# Nanobody substitutions at the surface of a DUF559 domain

The target is a DUF559 domain-containing protein from Agreia sp. Leaf210: MSFFAAFQEQLGDLRNGARVLVKKRGQLRSMSLDILGTSHGQRFAIEYDGEYYHRGKTDHDLAKTAALLDAGYAVVRIREKPLPAVALSHPHLRQIDFGYPRTQKDSGIKAMLAPVVEEATEWLEKLN

The starting binder is a 125-residue nanobody: EVQLVESGGGLVEAGGSLRLSCVASGLTSSIVVMAWFRQVPGQEREFVSHIIWEDGTTYYADSVKGRFTISRDNAKNAMYLQMNELKPDDTAVYYCAADKVYLLDTPGPQFYKFWGQGTQVTVSS

Computed backbone of the complex, before any changes:
Amino acid sequence: MSFFAAFQEQLGDLRNGARVLVKKRGQLRSMSLDILGTSHGQRFAIEYDGEYYHRGKTDHDLAKTAALLDAGYAVVRIREKPLPAVALSHPHLRQIDFGYPRTQKDSGIKAMLAPVVEEATEWLEKLN
Amino acid sequence: EVQLVESGGGLVEAGGSLRLSCVASGLTSSIVVMAWFRQVPGQEREFVSHIIWEDGTTYYADSVKGRFTISRDNAKNAMYLQMNELKPDDTAVYYCAADKVYLLDTPGPQFYKFWGQGTQVTVSS
Repeated sequence: MSFFAAFQEQLGDLRNGARVLVKKRGQLRSMSLDILGTSHGQRFAIEYDGEYYHRGKTDHDLAKTAALLDAGYAVVRIREKPLPAVALSHPHLRQIDFGYPRTQKDSGIKAMLAPVVEEATEWLEKLN
Repeated sequence: EVQLVESGGGLVEAGGSLRLSCVASGLTSSIVVMAWFRQVPGQEREFVSHIIWEDGTTYYADSVKGRFTISRDNAKNAMYLQMNELKPDDTAVYYCAADKVYLLDTPGPQFYKFWGQGTQVTVSS
């Protein structure tokens, strides 16, 4: 069970790993979005930030988030502990801490993801 | 903050040609993609063509490929659609659309934020 599968179950009609172009400081930049969708006309991205690959990359994470927010997307970042929150406050940004326990059954994994998925989903729906 | 105005629609006989224009104004410097969609009453908006504003890269729906050409004039902040070999099935309201984000694979209308009011194209037999 992955975050994409859990979100797809709740929100439906999502895209996994979508590639996009945006302008940053007048230049086209390519980036990947883990989860892309819409909710009541609001475009959104949900990013899962694994601690190993995002360790020490908070400036890069901030720049990506700022570009999406500037383009009118809502952004949810799910930050694996102990990653610090991205240093940005915005009404269309929600950051959620998360940590995997070491041992899980499949049913245990779904239950572990559910609180994060529910928080993100409820927040996205309230933006309308 | 971005306004789009289409023009150039009208009535034309099958096999004829029309050229649509879309002029963008306002905060246009952040636009990455502009597109044409079309709509027949009672149906969803259908993708026709798009252009990446910076480098001029184009993409066409299969139904119009080879007959329609999208182009841009950066100095005028204008996009054009040259429609040749028009068919009755091309009859629709044509919309100009734009966005600050270009999705590489599937540019559905739900991912475009800015829209014009539309211009009617009618192709008679």

The site centres on a target strand running from Arg19 to Lys23, with Leu36, Thr38 and Arg43 on nearby strands and Asp70 and Ala71 in a helix. The nanobody's CDR3 loop supplies most contacts, while CDR1 and CDR2 lie near target Lys23 and Leu28. Numbering is sequential along each chain and follows no antibody scheme.

All structures and binding outcomes are computed, and none has been checked by experiment. Each round makes substitutions in the incumbent, the best nanobody so far.

## CDR3 and the neighbouring CDR2 contact

Round 1 changes Leu104 to Val and Phe111 to Gln. Judged against the incumbent, the pair confers no appreciable change in predicted binding. The shorter Val104 stops packing against target Val20 and Leu21, and Gln111 gives up the ring's contacts with target Leu36, Thr38 and Arg43. Both positions keep their main-chain hydrogen bonds, which may explain the tolerance. The starting design stays.

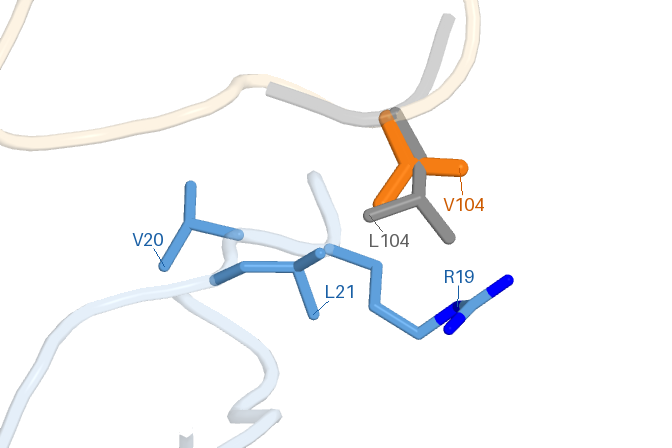
Leu104 to Val beside target Arg19, Val20 and Leu21, with the old side chain gray, the new one orange and target residues blue. These views use one predicted model apiece and draw its polar contacts as dashes; a bond that most other predictions lack is treated as absent in the text.

If Asp99 to Glu and Phe111 to Leu go ahead in round 2, the incumbent is expected to remain by far the better binder. The variant has no reliable modelled placement. Glu lengthens the side chain that forms a salt bridge with target Arg43, and Leu removes the ring beside that same arginine, so either could be responsible.

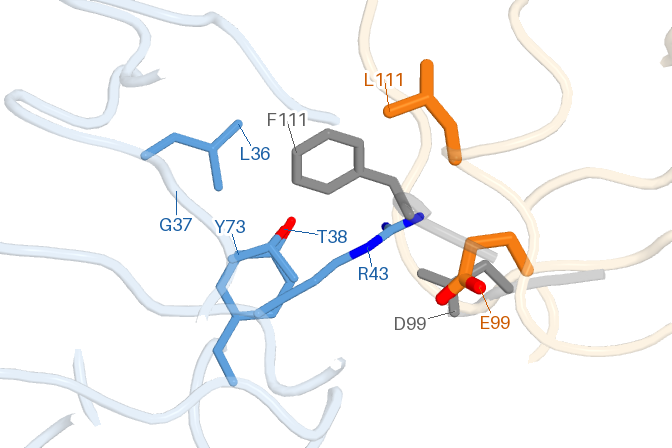
Asp99 to Glu and Phe111 to Leu, with target Leu36, Thr38, Arg43 and Tyr73.

With Glu54 to Leu and Leu104 to Val in place in round 3, predicted binding stays level. In CDR2, Leu54 loses the salt bridge to target Lys23 but touches target Gln27 as well as Leu28. Val104 again retains only its contacts with target Arg19. Neither that salt bridge nor the full leucine at 104 appears essential, and the incumbent is unchanged.

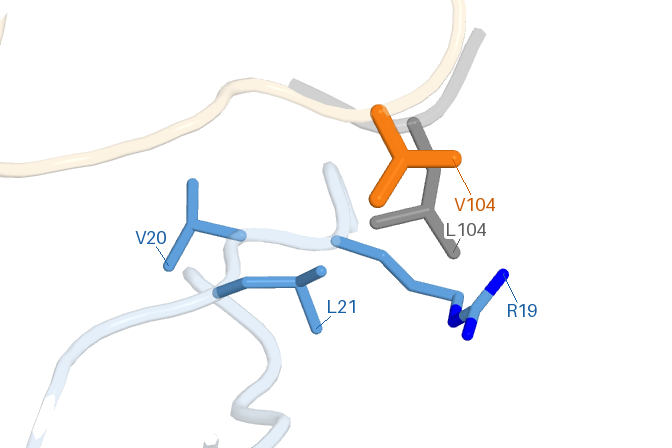
Leu104 to Val against target Arg19, Val20 and Leu21.

For round 4, Tyr102 to His with Phe111 to Trp, the prediction is that binding is up. His102 preserves the backbone hydrogen bond and packing with target Leu21. The larger Trp111 keeps the phenylalanine's contacts and adds target Gly37, although binder Leu104 loses touch with target Val20. Broader aromatic coverage is a plausible cause, but this round cannot separate the substitutions. Both are carried forward.

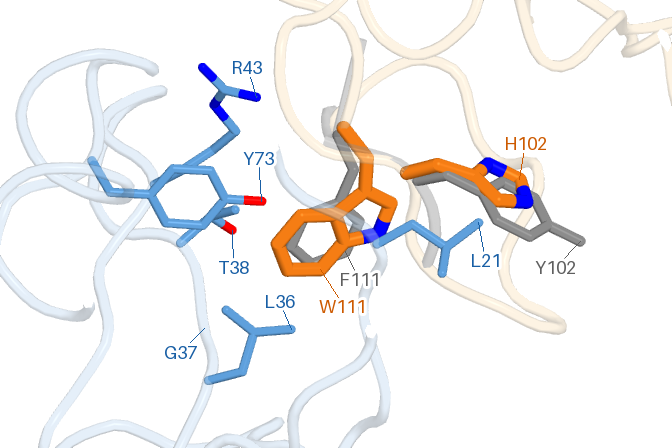
Tyr102 to His and Phe111 to Trp, with target Leu21, Leu36, Gly37, Thr38 and Arg43.

## Charged positions in CDR3

Round 5 changes Asp99 to Phe, which confers greatly diminished predicted binding relative to the incumbent. No credible complex emerges. A bulky, neutral ring cannot replace the salt bridge with target Arg43 and may also crowd the site.

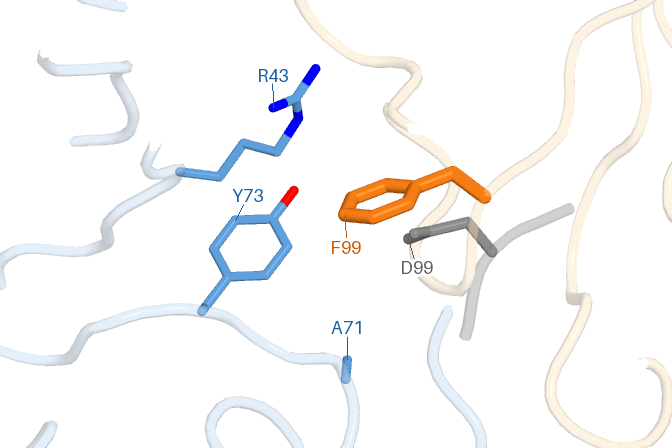
Asp99 to Phe near target Arg43, Ala71 and Tyr73.

If Thr106 to Asp is made in round 6, the incumbent is predicted to be outperformed. The threonine's hydrogen bond to target Arg15 becomes a salt bridge, and binder Trp111 now also rests against that arginine, while binder Glu54 loses contact with target Leu28. The carboxylate probably helps by complementing Arg15 and holding it beside the indole ring. Asp106 joins the incumbent.

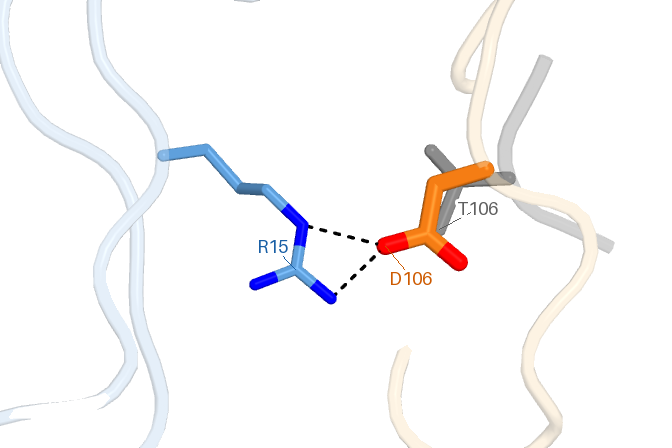
Thr106 to Asp beside target Arg15.

## CDR1 and the Arg43 region

With Ile31 to Val and Asp99 to His in round 7, predicted binding falls sharply, and the variant's position on the target is uncertain. Ile31 only grazes target Lys23, whereas Asp99 pairs with target Arg43. Loss of the negative charge is a likely cause, though a contribution from Val31 cannot be excluded.

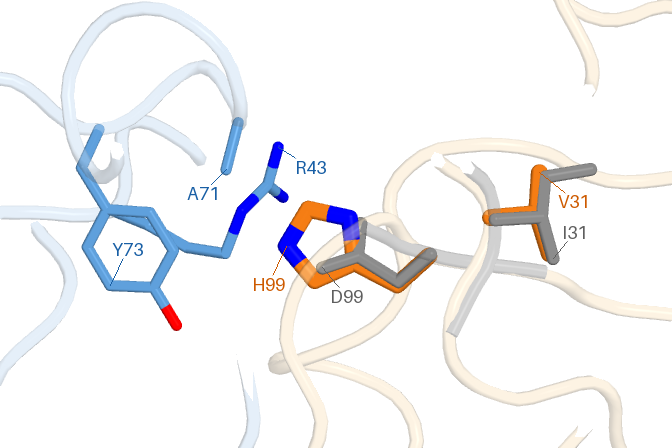
Ile31 to Val and Asp99 to His, with target Arg43, Ala71 and Tyr73.

For Val32 to Glu in round 8, the computed verdict is that binding is far down, with no dependable pose. Val32 sits against target Leu21, Val22 and Leu28. Placing a carboxylate on this nonpolar patch would strip away its water without supplying a good partner, which likely accounts for the loss.

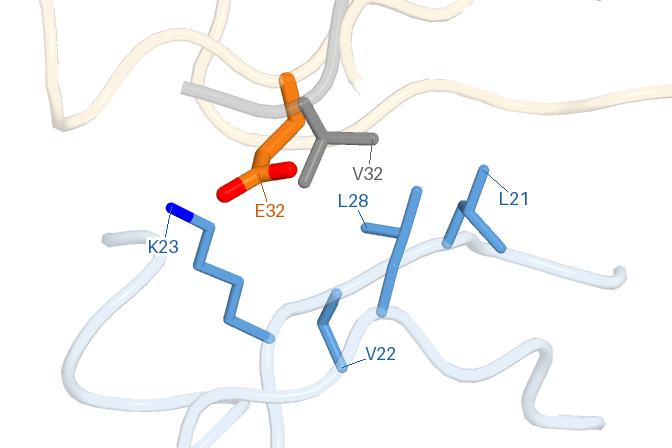
Val32 to Glu among target Leu21, Val22, Lys23 and Leu28.

## CDR3 around target Leu36 and Arg43

In round 9, Trp111 to Phe and Lys113 to Phe together confer diminished predicted binding. Phe113 packs against target Arg43, which the lysine only brushed. Phe111, however, loses the contact with target Arg15 and the backbone hydrogen bond to Arg43, and the salt bridge from binder Asp106 to Arg15 gives way to a main-chain hydrogen bond. The new packing apparently does not compensate, and the incumbent stands.

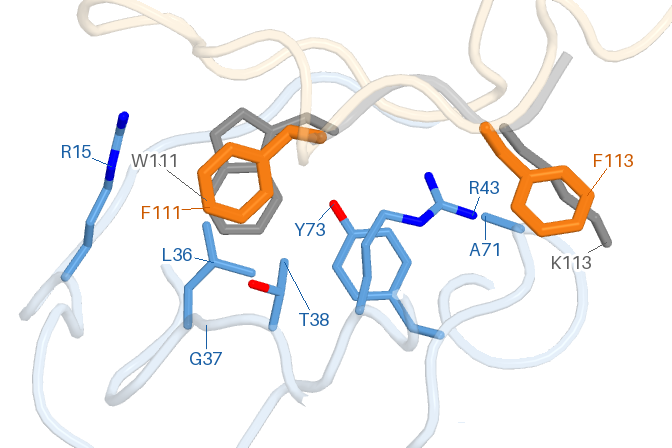
Trp111 to Phe and Lys113 to Phe, with target Arg15, Leu36, Thr38, Arg43 and Ala71.

Should Trp111 to Leu go ahead in round 10, the incumbent is predicted to be much the stronger binder. Leu111 still reaches target Arg43 but leaves Arg15, Leu36, Gly37 and Thr38, and binder Lys100 loses its bonds to target Asp70. Reduced coverage probably contributes. It is not a complete explanation, because Gln111 also lacks this packing and is tolerated in the earlier design of round 1.

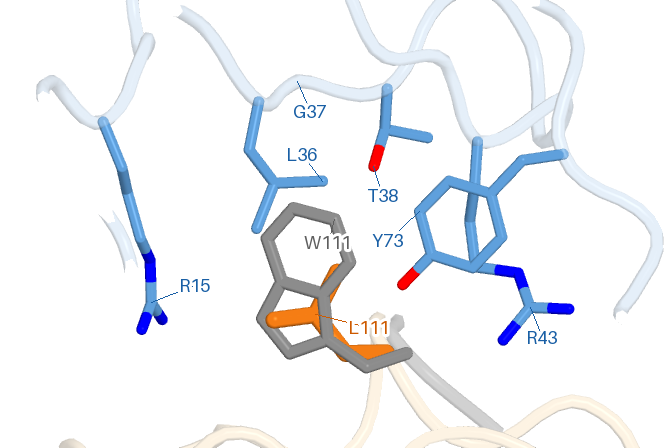
Trp111 to Leu facing target Arg15, Leu36, Gly37, Thr38 and Arg43.

With Asp99 to Tyr in round 11, predicted binding drops steeply and no trustworthy pose is found. Despite its hydroxyl, tyrosine fares like phenylalanine, suggesting that polarity on a large ring cannot stand in for a compact charge beside target Arg43.

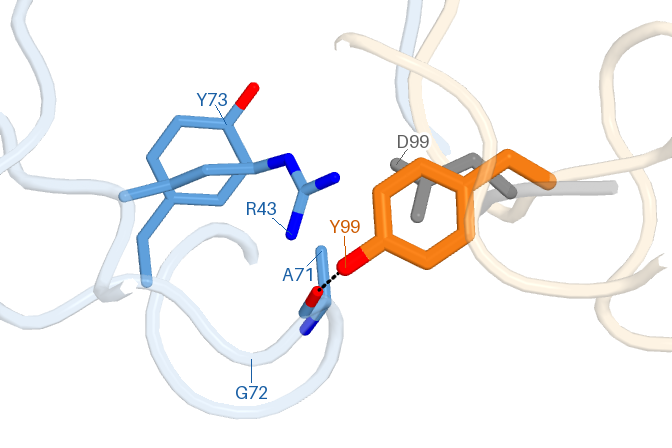
Asp99 to Tyr near target Arg43, Ala71, Gly72 and Tyr73.

## Main-chain contacts and flanking positions

For Ser29 to Leu in round 12, the prediction is that binding is flat. This CDR1 position hydrogen-bonds to target Lys23 through its backbone, which leucine does equally well, and the new side chain adds no contact. Ser29 is retained.

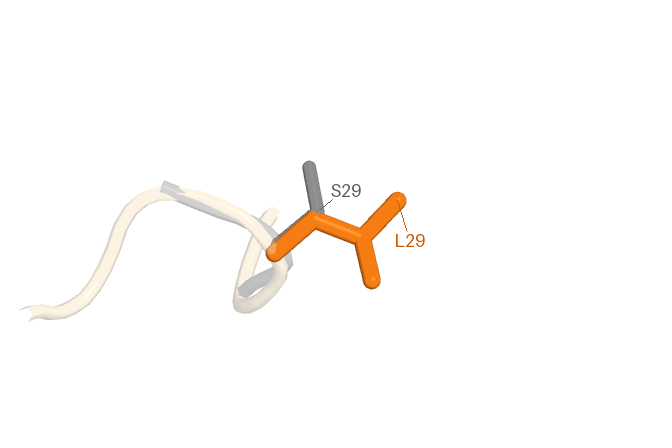
Ser29 to Leu, with no target residue near enough to be drawn.

Round 13 changes His102 to Leu and Tyr112 to Asp, which confers weaker predicted binding than the incumbent's. Leu102 maintains the hydrogen bond and packing with target Leu21, while Asp112 loses the tyrosine's marginal contact with target Arg43. Elsewhere, binder Lys100 loses its salt bridge to target Asp70 and binder Gln110 leaves target Thr38. These shifts suggest a disturbed CDR3, but neither substitution can be singled out.

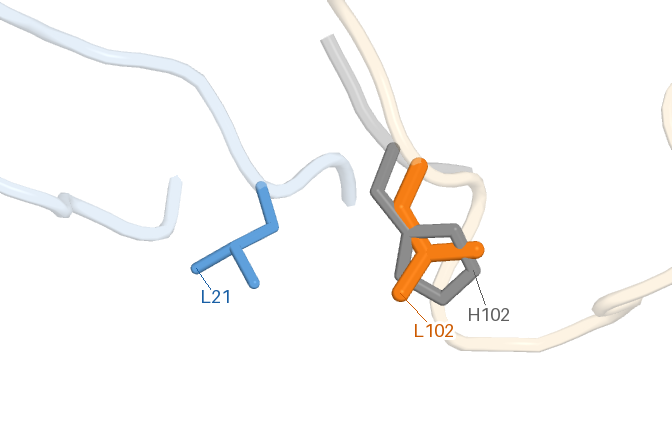
His102 to Leu beside target Leu21.

If Ile31 to Gln is made in round 14, the incumbent is expected to bind far better than the variant, which cannot be placed with confidence. The isoleucine's slight contact with target Lys23 does not explain so large an effect. Its nonpolar side chain may instead support the shape of CDR1.

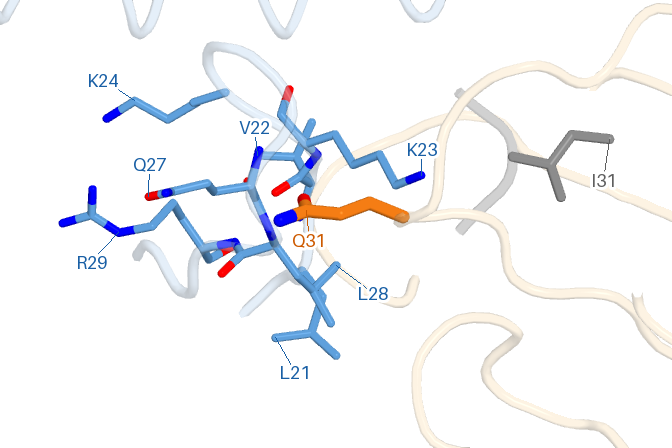
Ile31 to Gln laid onto the incumbent's pose, with target Leu21 to Lys24 and Gln27 to Arg29.

With Ser30 to Arg in round 15, predicted binding holds level. The serine makes only glancing contact with target Lys23, whereas Arg30 reaches target Asp70 and forms a salt bridge. The cost of ordering and desolvating a long, charged side chain may cancel the benefit. Ser30 stays.

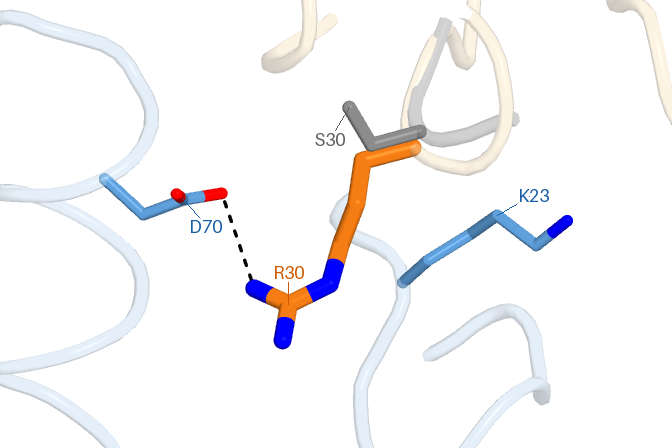
Ser30 to Arg with target Lys23 and Asp70.

## The CDR3 aromatic beside target Arg15

For Trp111 to Phe alone in round 16, the prediction is that binding is down. Phe111 keeps its contacts with target Leu36, Gly37, Thr38 and Arg43 but no longer reaches Arg15. The salt bridges from binder Asp106 to target Arg15 and from binder Lys100 to target Asp70 also disappear. This isolates an advantage for tryptophan in the incumbent, probably because its larger ring supports the Arg15 pairing.

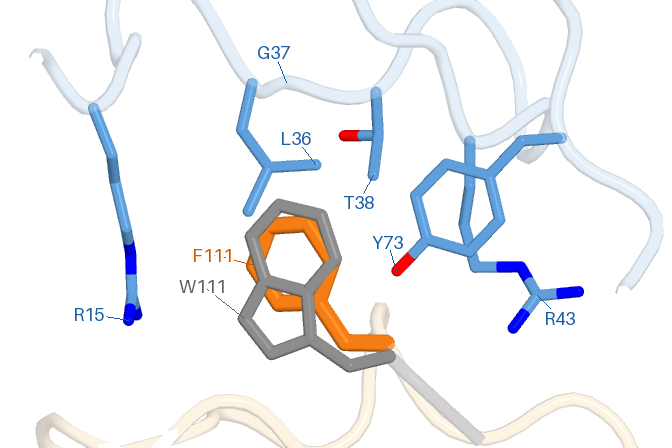
Trp111 to Phe facing target Arg15, Leu36, Gly37, Thr38 and Arg43.

## What the predictions favor

The best design is the round 6 incumbent, carrying Tyr102 to His, Thr106 to Asp and Phe111 to Trp: EVQLVESGGGLVEAGGSLRLSCVASGLTSSIVVMAWFRQVPGQEREFVSHIIWEDGTTYYADSVKGRFTISRDNAKNAMYLQMNELKPDDTAVYYCAADKVHLLDDPGPQWYKFWGQGTQVTVSS

It is predicted to bind far better than the starting design, and its interface is modelled with confidence.

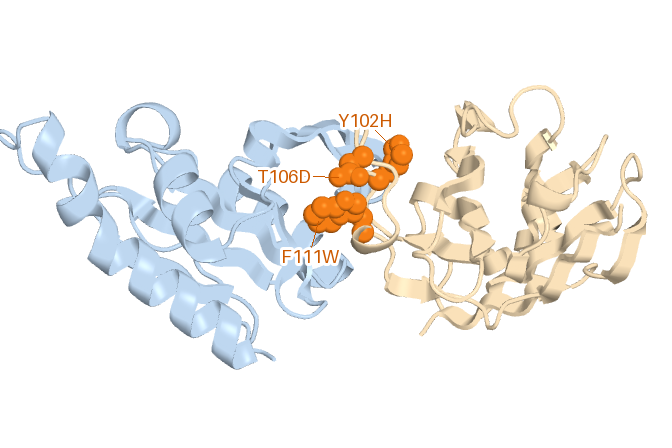
The whole complex, with the target pale blue, the binder pale orange and side chains that differ from the start as orange spheres.

The predictions favor a CDR3 that hydrogen-bonds backbone to backbone with target Leu21 and Arg19 through positions 102 and 104, with nonpolar Val101 and Leu103 packed alongside. They favor acidic partners for the target's arginines, Asp99 for Arg43 and Asp106 for Arg15, and a tryptophan at 111 that spans both arginines and the Leu36 to Thr38 stretch. Binder Lys100 complements target Asp70, although it is never varied. In CDR1, the preference is for nonpolar Ile31 and Val32.

The models argue against neutral rings at 99, a carboxylate at 32, glutamine at 31, and replacing Trp111 with Phe or Leu. Binder positions 29, 30, 54 and 104 tolerate the substitutions tried, with no predicted gain.